The site on this bacterial pentapeptide repeat-containing protein posed a mixed chemical problem. Built mostly from loops, it set aromatic and aliphatic side chains among acidic and basic ones, so a binder had to cover nonpolar surface while accommodating charges of both signs. All structures here were modelled, and every effect on binding came from a calculation on the interface rather than from an experiment.

Target sequence: MGSPRPMTKKQIVDAVARGESLADADLRGLDLSGVDLDGADLRHTKLAECNLTRATFRNANLSGASLWHSDCREAVFDEANLEEADLDFANIDGCTFRNAKVKKAIFPNPRQTLDEILASVRTGRRVKVEAKHLDEDF

Starting minibinder, the first incumbent: SKAEEKLLKKLAGMPPDDAVKELKKILKILKKLAKQSEDLEDLLEIVERYYKKFKKNKNTPDALWYLRPVVASIIKLIKAIKKFEKEQAEKEGQ

Structure prediction before any mutation:
């Protein structure tokens, strides 16, 4: 449980390119903007409080992962497994979710976002979250 | 938020079992208040999901990590309850 040196963005990308699993990895608080994690095994990975803007997770397995409080603007989750993933308090403006699995995922402000998310699952269109509705759950 | 930070500091500064006991008292009160609407009950369910995770992990090196979502979701629920009650009072004051 000790914390060896935290992985760098390059080390993370290289590990995925080699087919290495990042399941259960602790990647909290990293700047992972623009990172290519397509196809990655990220089951139960801690990605909380990350910069994930424009990151790609096509066909990634994020089941049970935490993206809690992460900046995911314009991230691509197409074909990803997000079952039971935690995206509460995340910024999902501009994300796509084409054909993603989202059963039991927690999304921010679901009264304002869920319809957009489900439409994106069906069509791949970008989710739009207006700033004036980010703080309103009712 | 200041309320979130204050509650987190209070709970993080006490023994884990005492933090669980304090959270249980808070959740008992919020459960009664959340019965006022289905939307409030939905928020409470999320708080309870985070509470369970904290309770299971309270004696591990990651305990604070698990406590933060509990606190954040509690403050979110309290804010939602206040908004609901303000709206009800405005309807009755007309």
């Amino acid at each position: 449980m000790g914390s060896p040196r935290p992985m760098t963005k390059k080390q993370i990308v290289d590990a995925v390119a080699r087919g290495e699993s990042l399941a259960d990895a602790d990647l909290r608080g990293l700047d992972l903007s623009g990172v290519d994690l397509d196809g990655a095994d990220l089951r139960h990975t801690k990605l909380a409080e990350c910069n994930l803007t424009r990151a790609t997770f096509r066909n990634a397995n994020l089941s049970g992962a935490s993206l809690w409080h992460s900046d995911c603007r314009e991230a691509v989750f197409d074909e990803a497994n997000l079952e039971e993933a935690d995206l509460d308090f995340a910024n999902i403006d501009g994300c796509t979710f084409r054909n993603a699995k989202v059963k039991k995922a927690i999304f921010p402000n679901p009264r304002q976002t869920l319809d957009e998310i489900l439409a994106s699952v069906r069509t791949g269109r970008r989710v739009k979250v207006e700033a004036k509705h980010l703080d309103e759950d009712f | 938020s200041k309320a979130e930070e204050k509650l987190l500091k209070k709970l993080a500064g006490m023994p884990p079992d005492d933090a669980v006991k304090e959270l249980k008292k808070i959740l008992k009160i919020l459960k009664k208040l959340a019965k006022q609407s289905e939307d409030l009950e939905d928020l409470l369910e999320i708080v309870e999901r985070y509470y369970k995770k904290f309770k299971k992990n309270k004696n591990t090196p990651d305990a604070l990590w698990y406590l933060r979502p509990v606190v954040a979701s509690i403050i979110k629920l309290i804010k939602a309850i206040k908004k609901f009650e303000k709206e009800q009072a405005e309807k009755e004051g007309q």

The first design carried Asp39Val in binder helix 3, where the aspartate had rested against target Arg111 and formed a salt bridge with it. All told, the variant was predicted to bind about as before. Valine made no steady contact, which suggested that this salt bridge contributed little. Asp39 stayed.

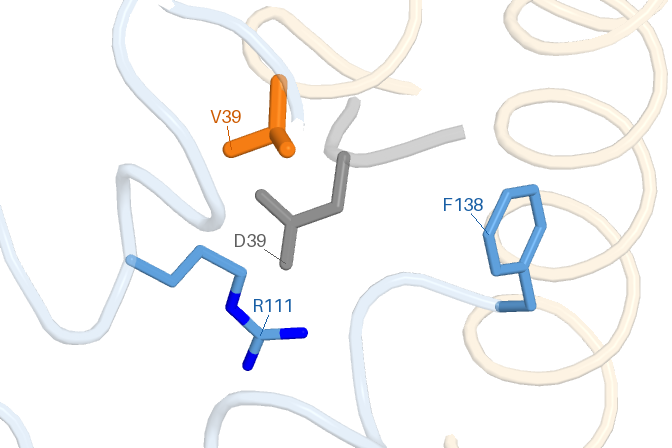
Asp39Val with target Arg111 and Phe138, showing the old side chain in gray, the new one in orange and target residues in blue. Only one of the repeated predictions is pictured each time, with dashes for its possible hydrogen bonds; the text follows the consensus of the predictions, so the two can differ.

Pro61Phe changed a binder loop residue that had no lasting contact with the target. With it applied, predicted binding was reduced, and proline was retained. The phenylalanine could not be placed reliably, so contacts offered no explanation.

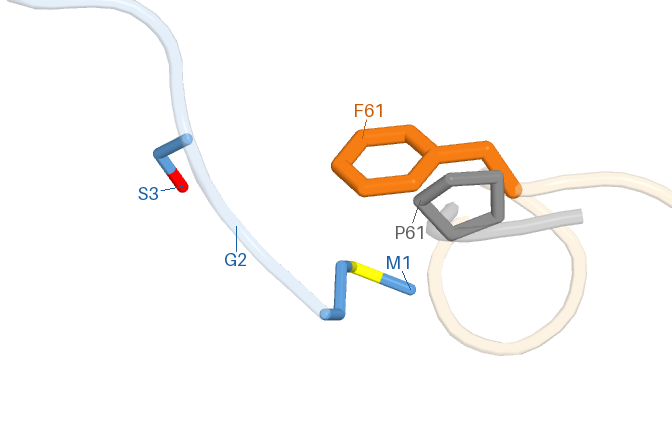
Pro61Phe with target Met1, Gly2 and Ser3.

Pro69Asn replaced a proline in binder helix 4 that lay against target Trp68. Computed affinity was lower than the incumbent's. No dependable pose emerged, but a polar amide was plausibly a poorer partner for the indole than the nonpolar proline ring.

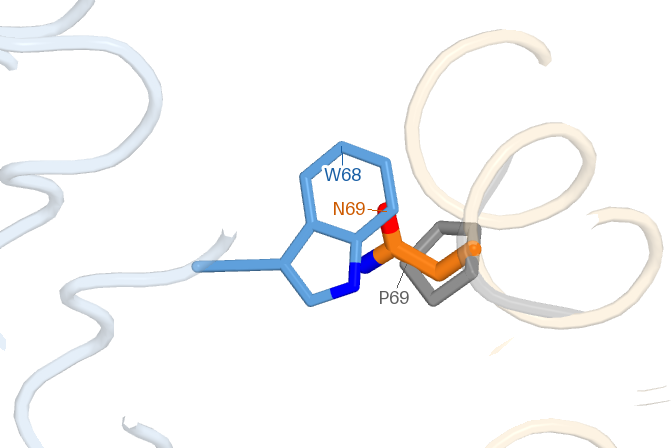
Pro69Asn with target Trp68.

Lys76Phe, also in helix 4, replaced a lysine that paired with target Asp88 and leaned on Phe89. Benchmarked against the incumbent, it ranked far lower for predicted binding. The new geometry was uncertain, though removing a positive charge beside an acidic patch was a likely cost.

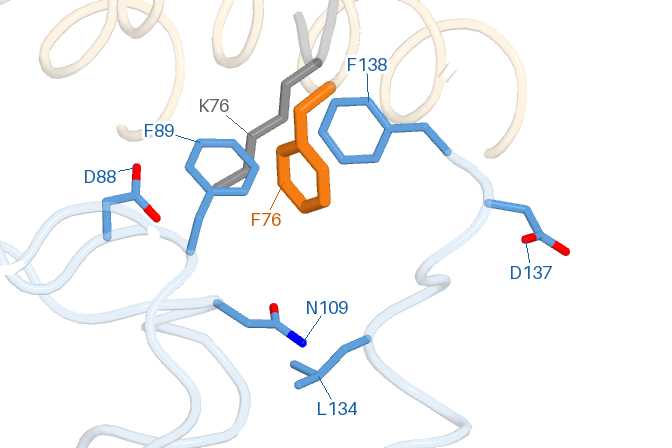
Lys76Phe with target residues including Asp88, Phe89 and Asn109.

Tyr50His altered a helix 3 tyrosine that hydrogen-bonded to target Asp86 and packed against both Asp86 and Ile106. Overall, the variant was predicted to bind far more strongly, and it became the incumbent. Histidine hydrogen-bonded to target Asp88 instead. Elsewhere, binder Ile46 met target Pro110, binder Lys76 hydrogen-bonded to target Asn109, and binder Lys79 formed a salt bridge with target Glu136. The smaller ring may have let both helices settle more favorably.

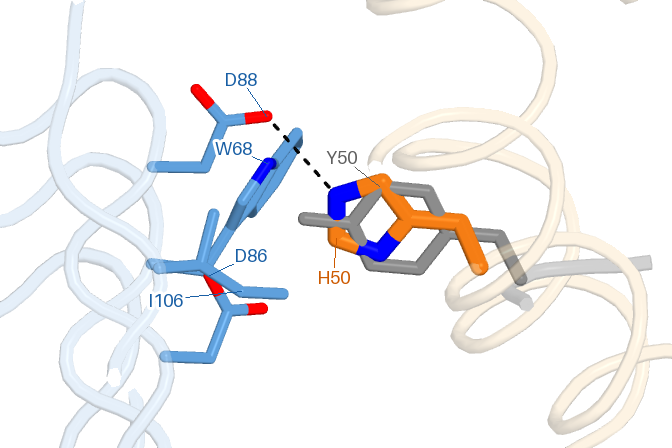
Tyr50His with target Trp68, Asp86, Asp88 and Ile106.

On that background, Asp39Glu lengthened the binder acid that paired with target Arg111. With this replacement, modelled binding was enhanced, and it was carried forward. The glutamate hydrogen-bonded to target Gln112, perhaps helped by the reach of its extra methylene.

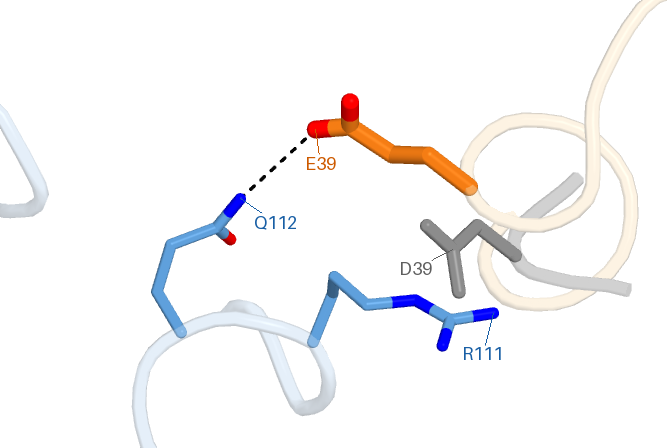
Asp39Glu with target Arg111 and Gln112.

Glu38Lys reversed the charge of the neighboring binder residue, which had a salt bridge to target Arg111. Expected affinity was similar to the incumbent's, and Glu38 stayed. Lysine found no steady partner, so this ion pair appeared dispensable.

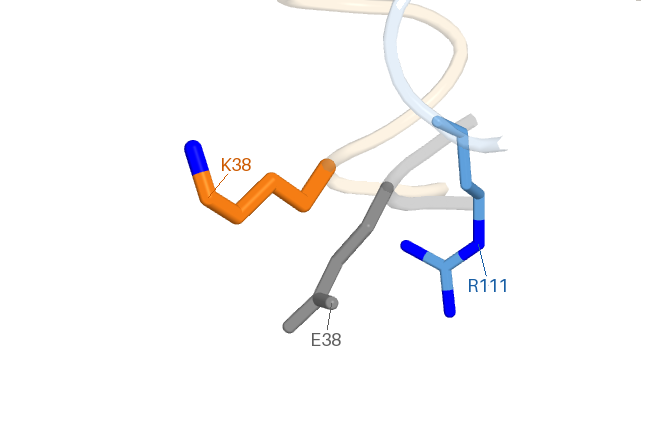
Glu38Lys with target Arg111.

Ser73Gln enlarged a helix 4 residue that only grazed target Asp88 and Phe89. Set against the incumbent, the design ranked far lower for computed binding. The glutamine had no trustworthy placement. One possible reading was that serine occupied a space too tight for a longer side chain.

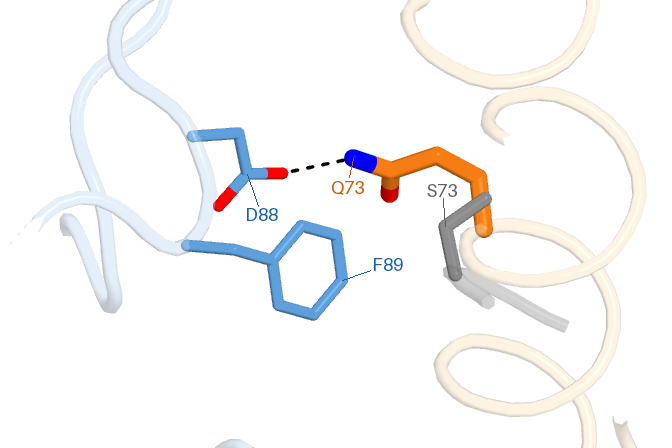
Ser73Gln with target Asp88 and Phe89.

Glu39Lys put a base in place of the binder glutamate that hydrogen-bonded to target Gln112. All told, the variant was predicted to bind far more weakly. The lysine lay against target Arg111. Binder Lys76 lost a salt bridge to target Asp135, although it and binder Lys79 gained contact with target Phe138. Repulsion from Arg111 probably shifted this end of the interface.

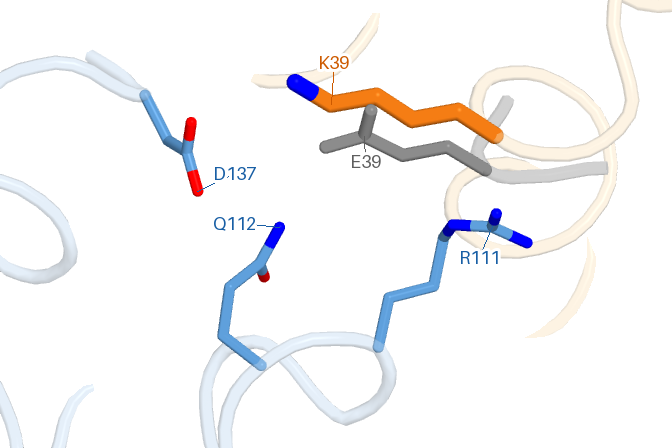
Glu39Lys with target Arg111, Gln112 and Asp137.

Glu39Asn exchanged the same partner of target Gln112 for a neutral amide. With it applied, predicted binding was maintained, and the incumbent stood. Asparagine rested on target Arg111. Apparently neither negative charge nor the Gln112 bond was essential, which left glutamate's advantage over aspartate only partly explained.

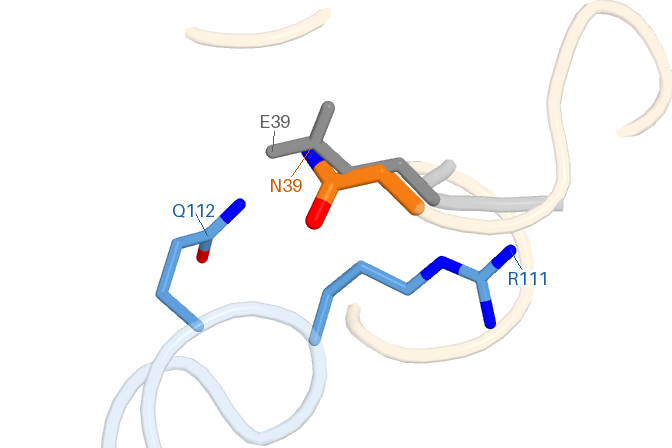
Glu39Asn with target Arg111 and Gln112.

Lys53Tyr replaced a helix 3 lysine in glancing contact with target Glu84, Asp86 and Ile106. Computed affinity fell far below the incumbent's. Tyrosine merely brushed Glu84. Such light contacts hardly accounted for the size of the loss, but the lysine may have supplied longer-range attraction to the two acids.

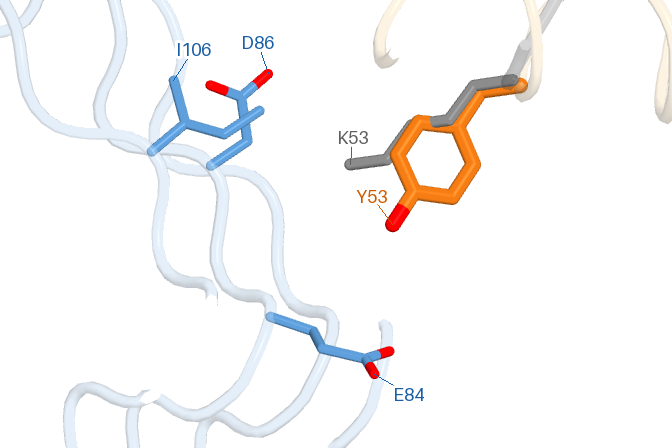
Lys53Tyr with target Glu84, Asp86 and Ile106.

Asp62Glu extended a binder loop acid that formed a salt bridge with target Lys46. Benchmarked against the incumbent, it ranked about equally for predicted binding and was not adopted. Glutamate only skimmed Lys46, so keeping a negative charge nearby may have been enough.

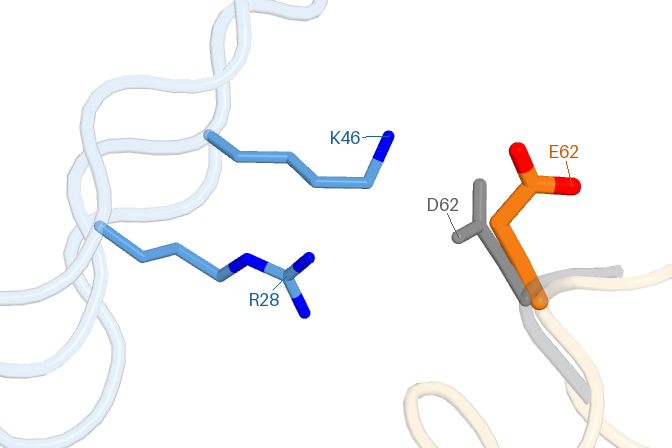
Asp62Glu with target Arg28 and Lys46.

His50Lys replaced the binder histidine that hydrogen-bonded to target Asp88. On balance, the variant was expected to bind more weakly. Lysine formed salt bridges with target Asp86 and Asp88, and binder Glu39 gained one with target Arg111. However, binder Glu38 and Asp42 lost theirs to that arginine, and binder Ile46 left target Pro110. Local charge pairing seemed to come at the expense of the fit along helix 3.

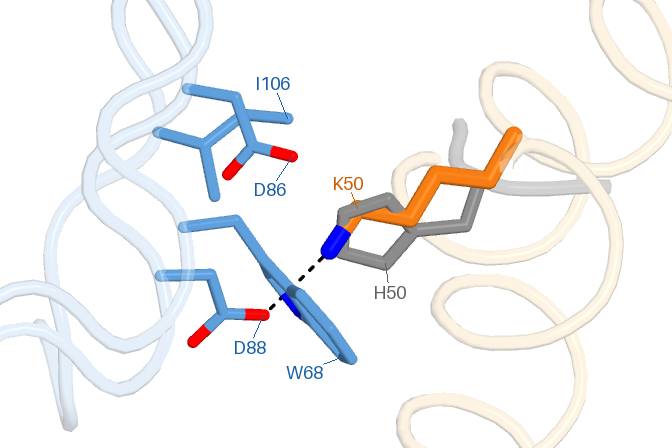
His50Lys with target Trp68, Asp86, Asp88 and Ile106.

Arg49Lys changed a helix 3 arginine that hydrogen-bonded to the backbone of target Lys104 and lay across Ile106. With this replacement, modelled binding was reduced. Lysine kept the Ile106 contact but not the hydrogen bond, suggesting that the reach and geometry of the guanidinium mattered beyond its charge.

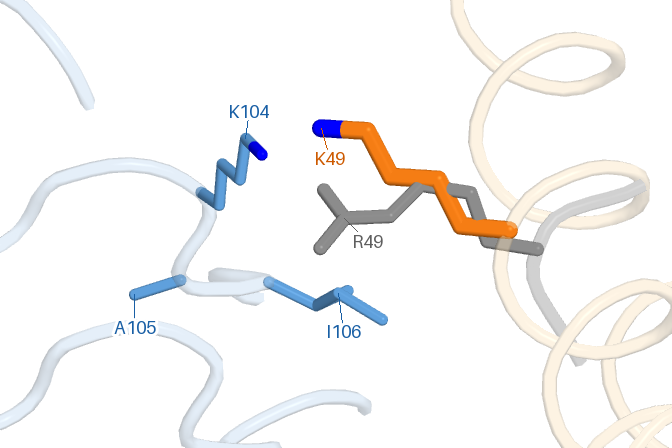
Arg49Lys with target Lys104, Ala105 and Ile106.

Trp65Phe altered a helix 4 aromatic that sat against target Arg28 and Ala48. Predicted affinity was higher, and this design became the incumbent. Phenylalanine kept Arg28 and met target Lys46 and Ser66 in place of Ala48. Binder Asp42 also gained packing against target Arg111, as did binder His50 against target Asp88 and Ile106. The smaller ring probably allowed closer seating across the site.

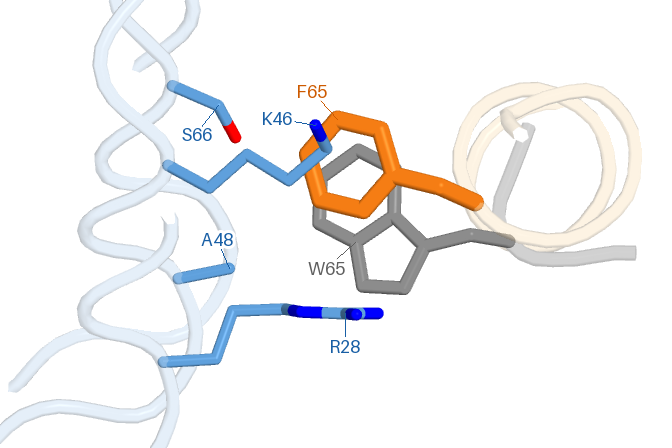
Trp65Phe with target Arg28, Lys46, Ala48 and Ser66.

His50Asn replaced the binder histidine, now both hydrogen-bonded to target Asp88 and nestled against Asp88 and Ile106. Compared with the incumbent, it ranked far lower for computed binding. Asparagine scarcely reached target Asp86 and Ile106, and binder Asp42 lost its packing against target Arg111, although binder Lys76 gained a salt bridge to target Asp88. Histidine seemed to offer a combination of size and hydrogen bonding that tyrosine, lysine and asparagine did not.

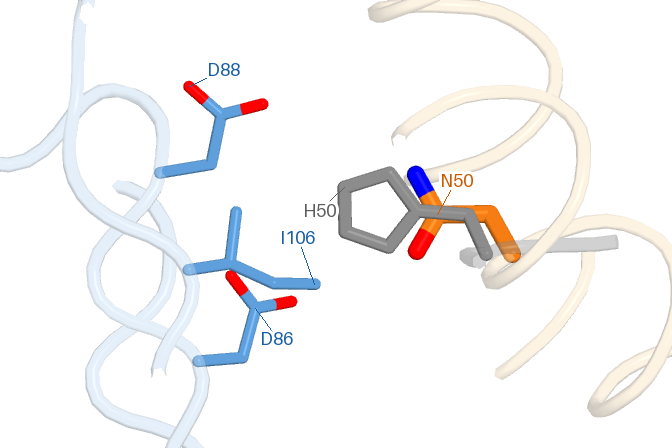
His50Asn with target Asp86, Asp88 and Ile106.

The best design combined Tyr50His, Asp39Glu and Trp65Phe. It was predicted to bind far better than the starting minibinder, and its interface was modelled with confidence.

Final sequence: SKAEEKLLKKLAGMPPDDAVKELKKILKILKKLAKQSEELEDLLEIVERHYKKFKKNKNTPDALFYLRPVVASIIKLIKAIKKFEKEQAEKEGQ

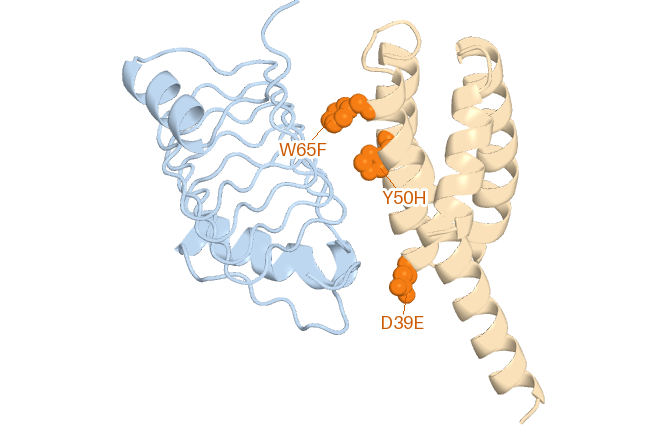
The final complex, with the target in pale blue, the binder in pale orange and the side chains changed by Asp39Glu, Tyr50His and Trp65Phe as orange spheres.

The predictions favored a binder that spanned this site with helices 3 and 4. On helix 3, they preferred histidine at 50 against target Asp88 and Ile106, arginine at 49 to reach the backbone of target Lys104, and lysine at 53, which ended up hydrogen-bonded to the backbone of target Glu84. On helix 4, they preferred phenylalanine over tryptophan at 65, proline at 69 against target Trp68, a small serine at 73, and lysine at 76 among target Phe89, Asn109 and Asp135. Binder Asp42, Ile46, Arg68 and Ala72 met target Arg111, Pro110, Trp68 and Phe89, respectively, but were never varied.

Binder positions 38 and 62 tolerated the replacements tried, and 39 did about equally well with glutamate or asparagine. The predictions disfavored a positive charge at 39, aromatics in place of Lys53, Pro61 or Lys76, a longer side chain at 73, and new salt bridges at 50 that came with lost contacts along the rest of the helix.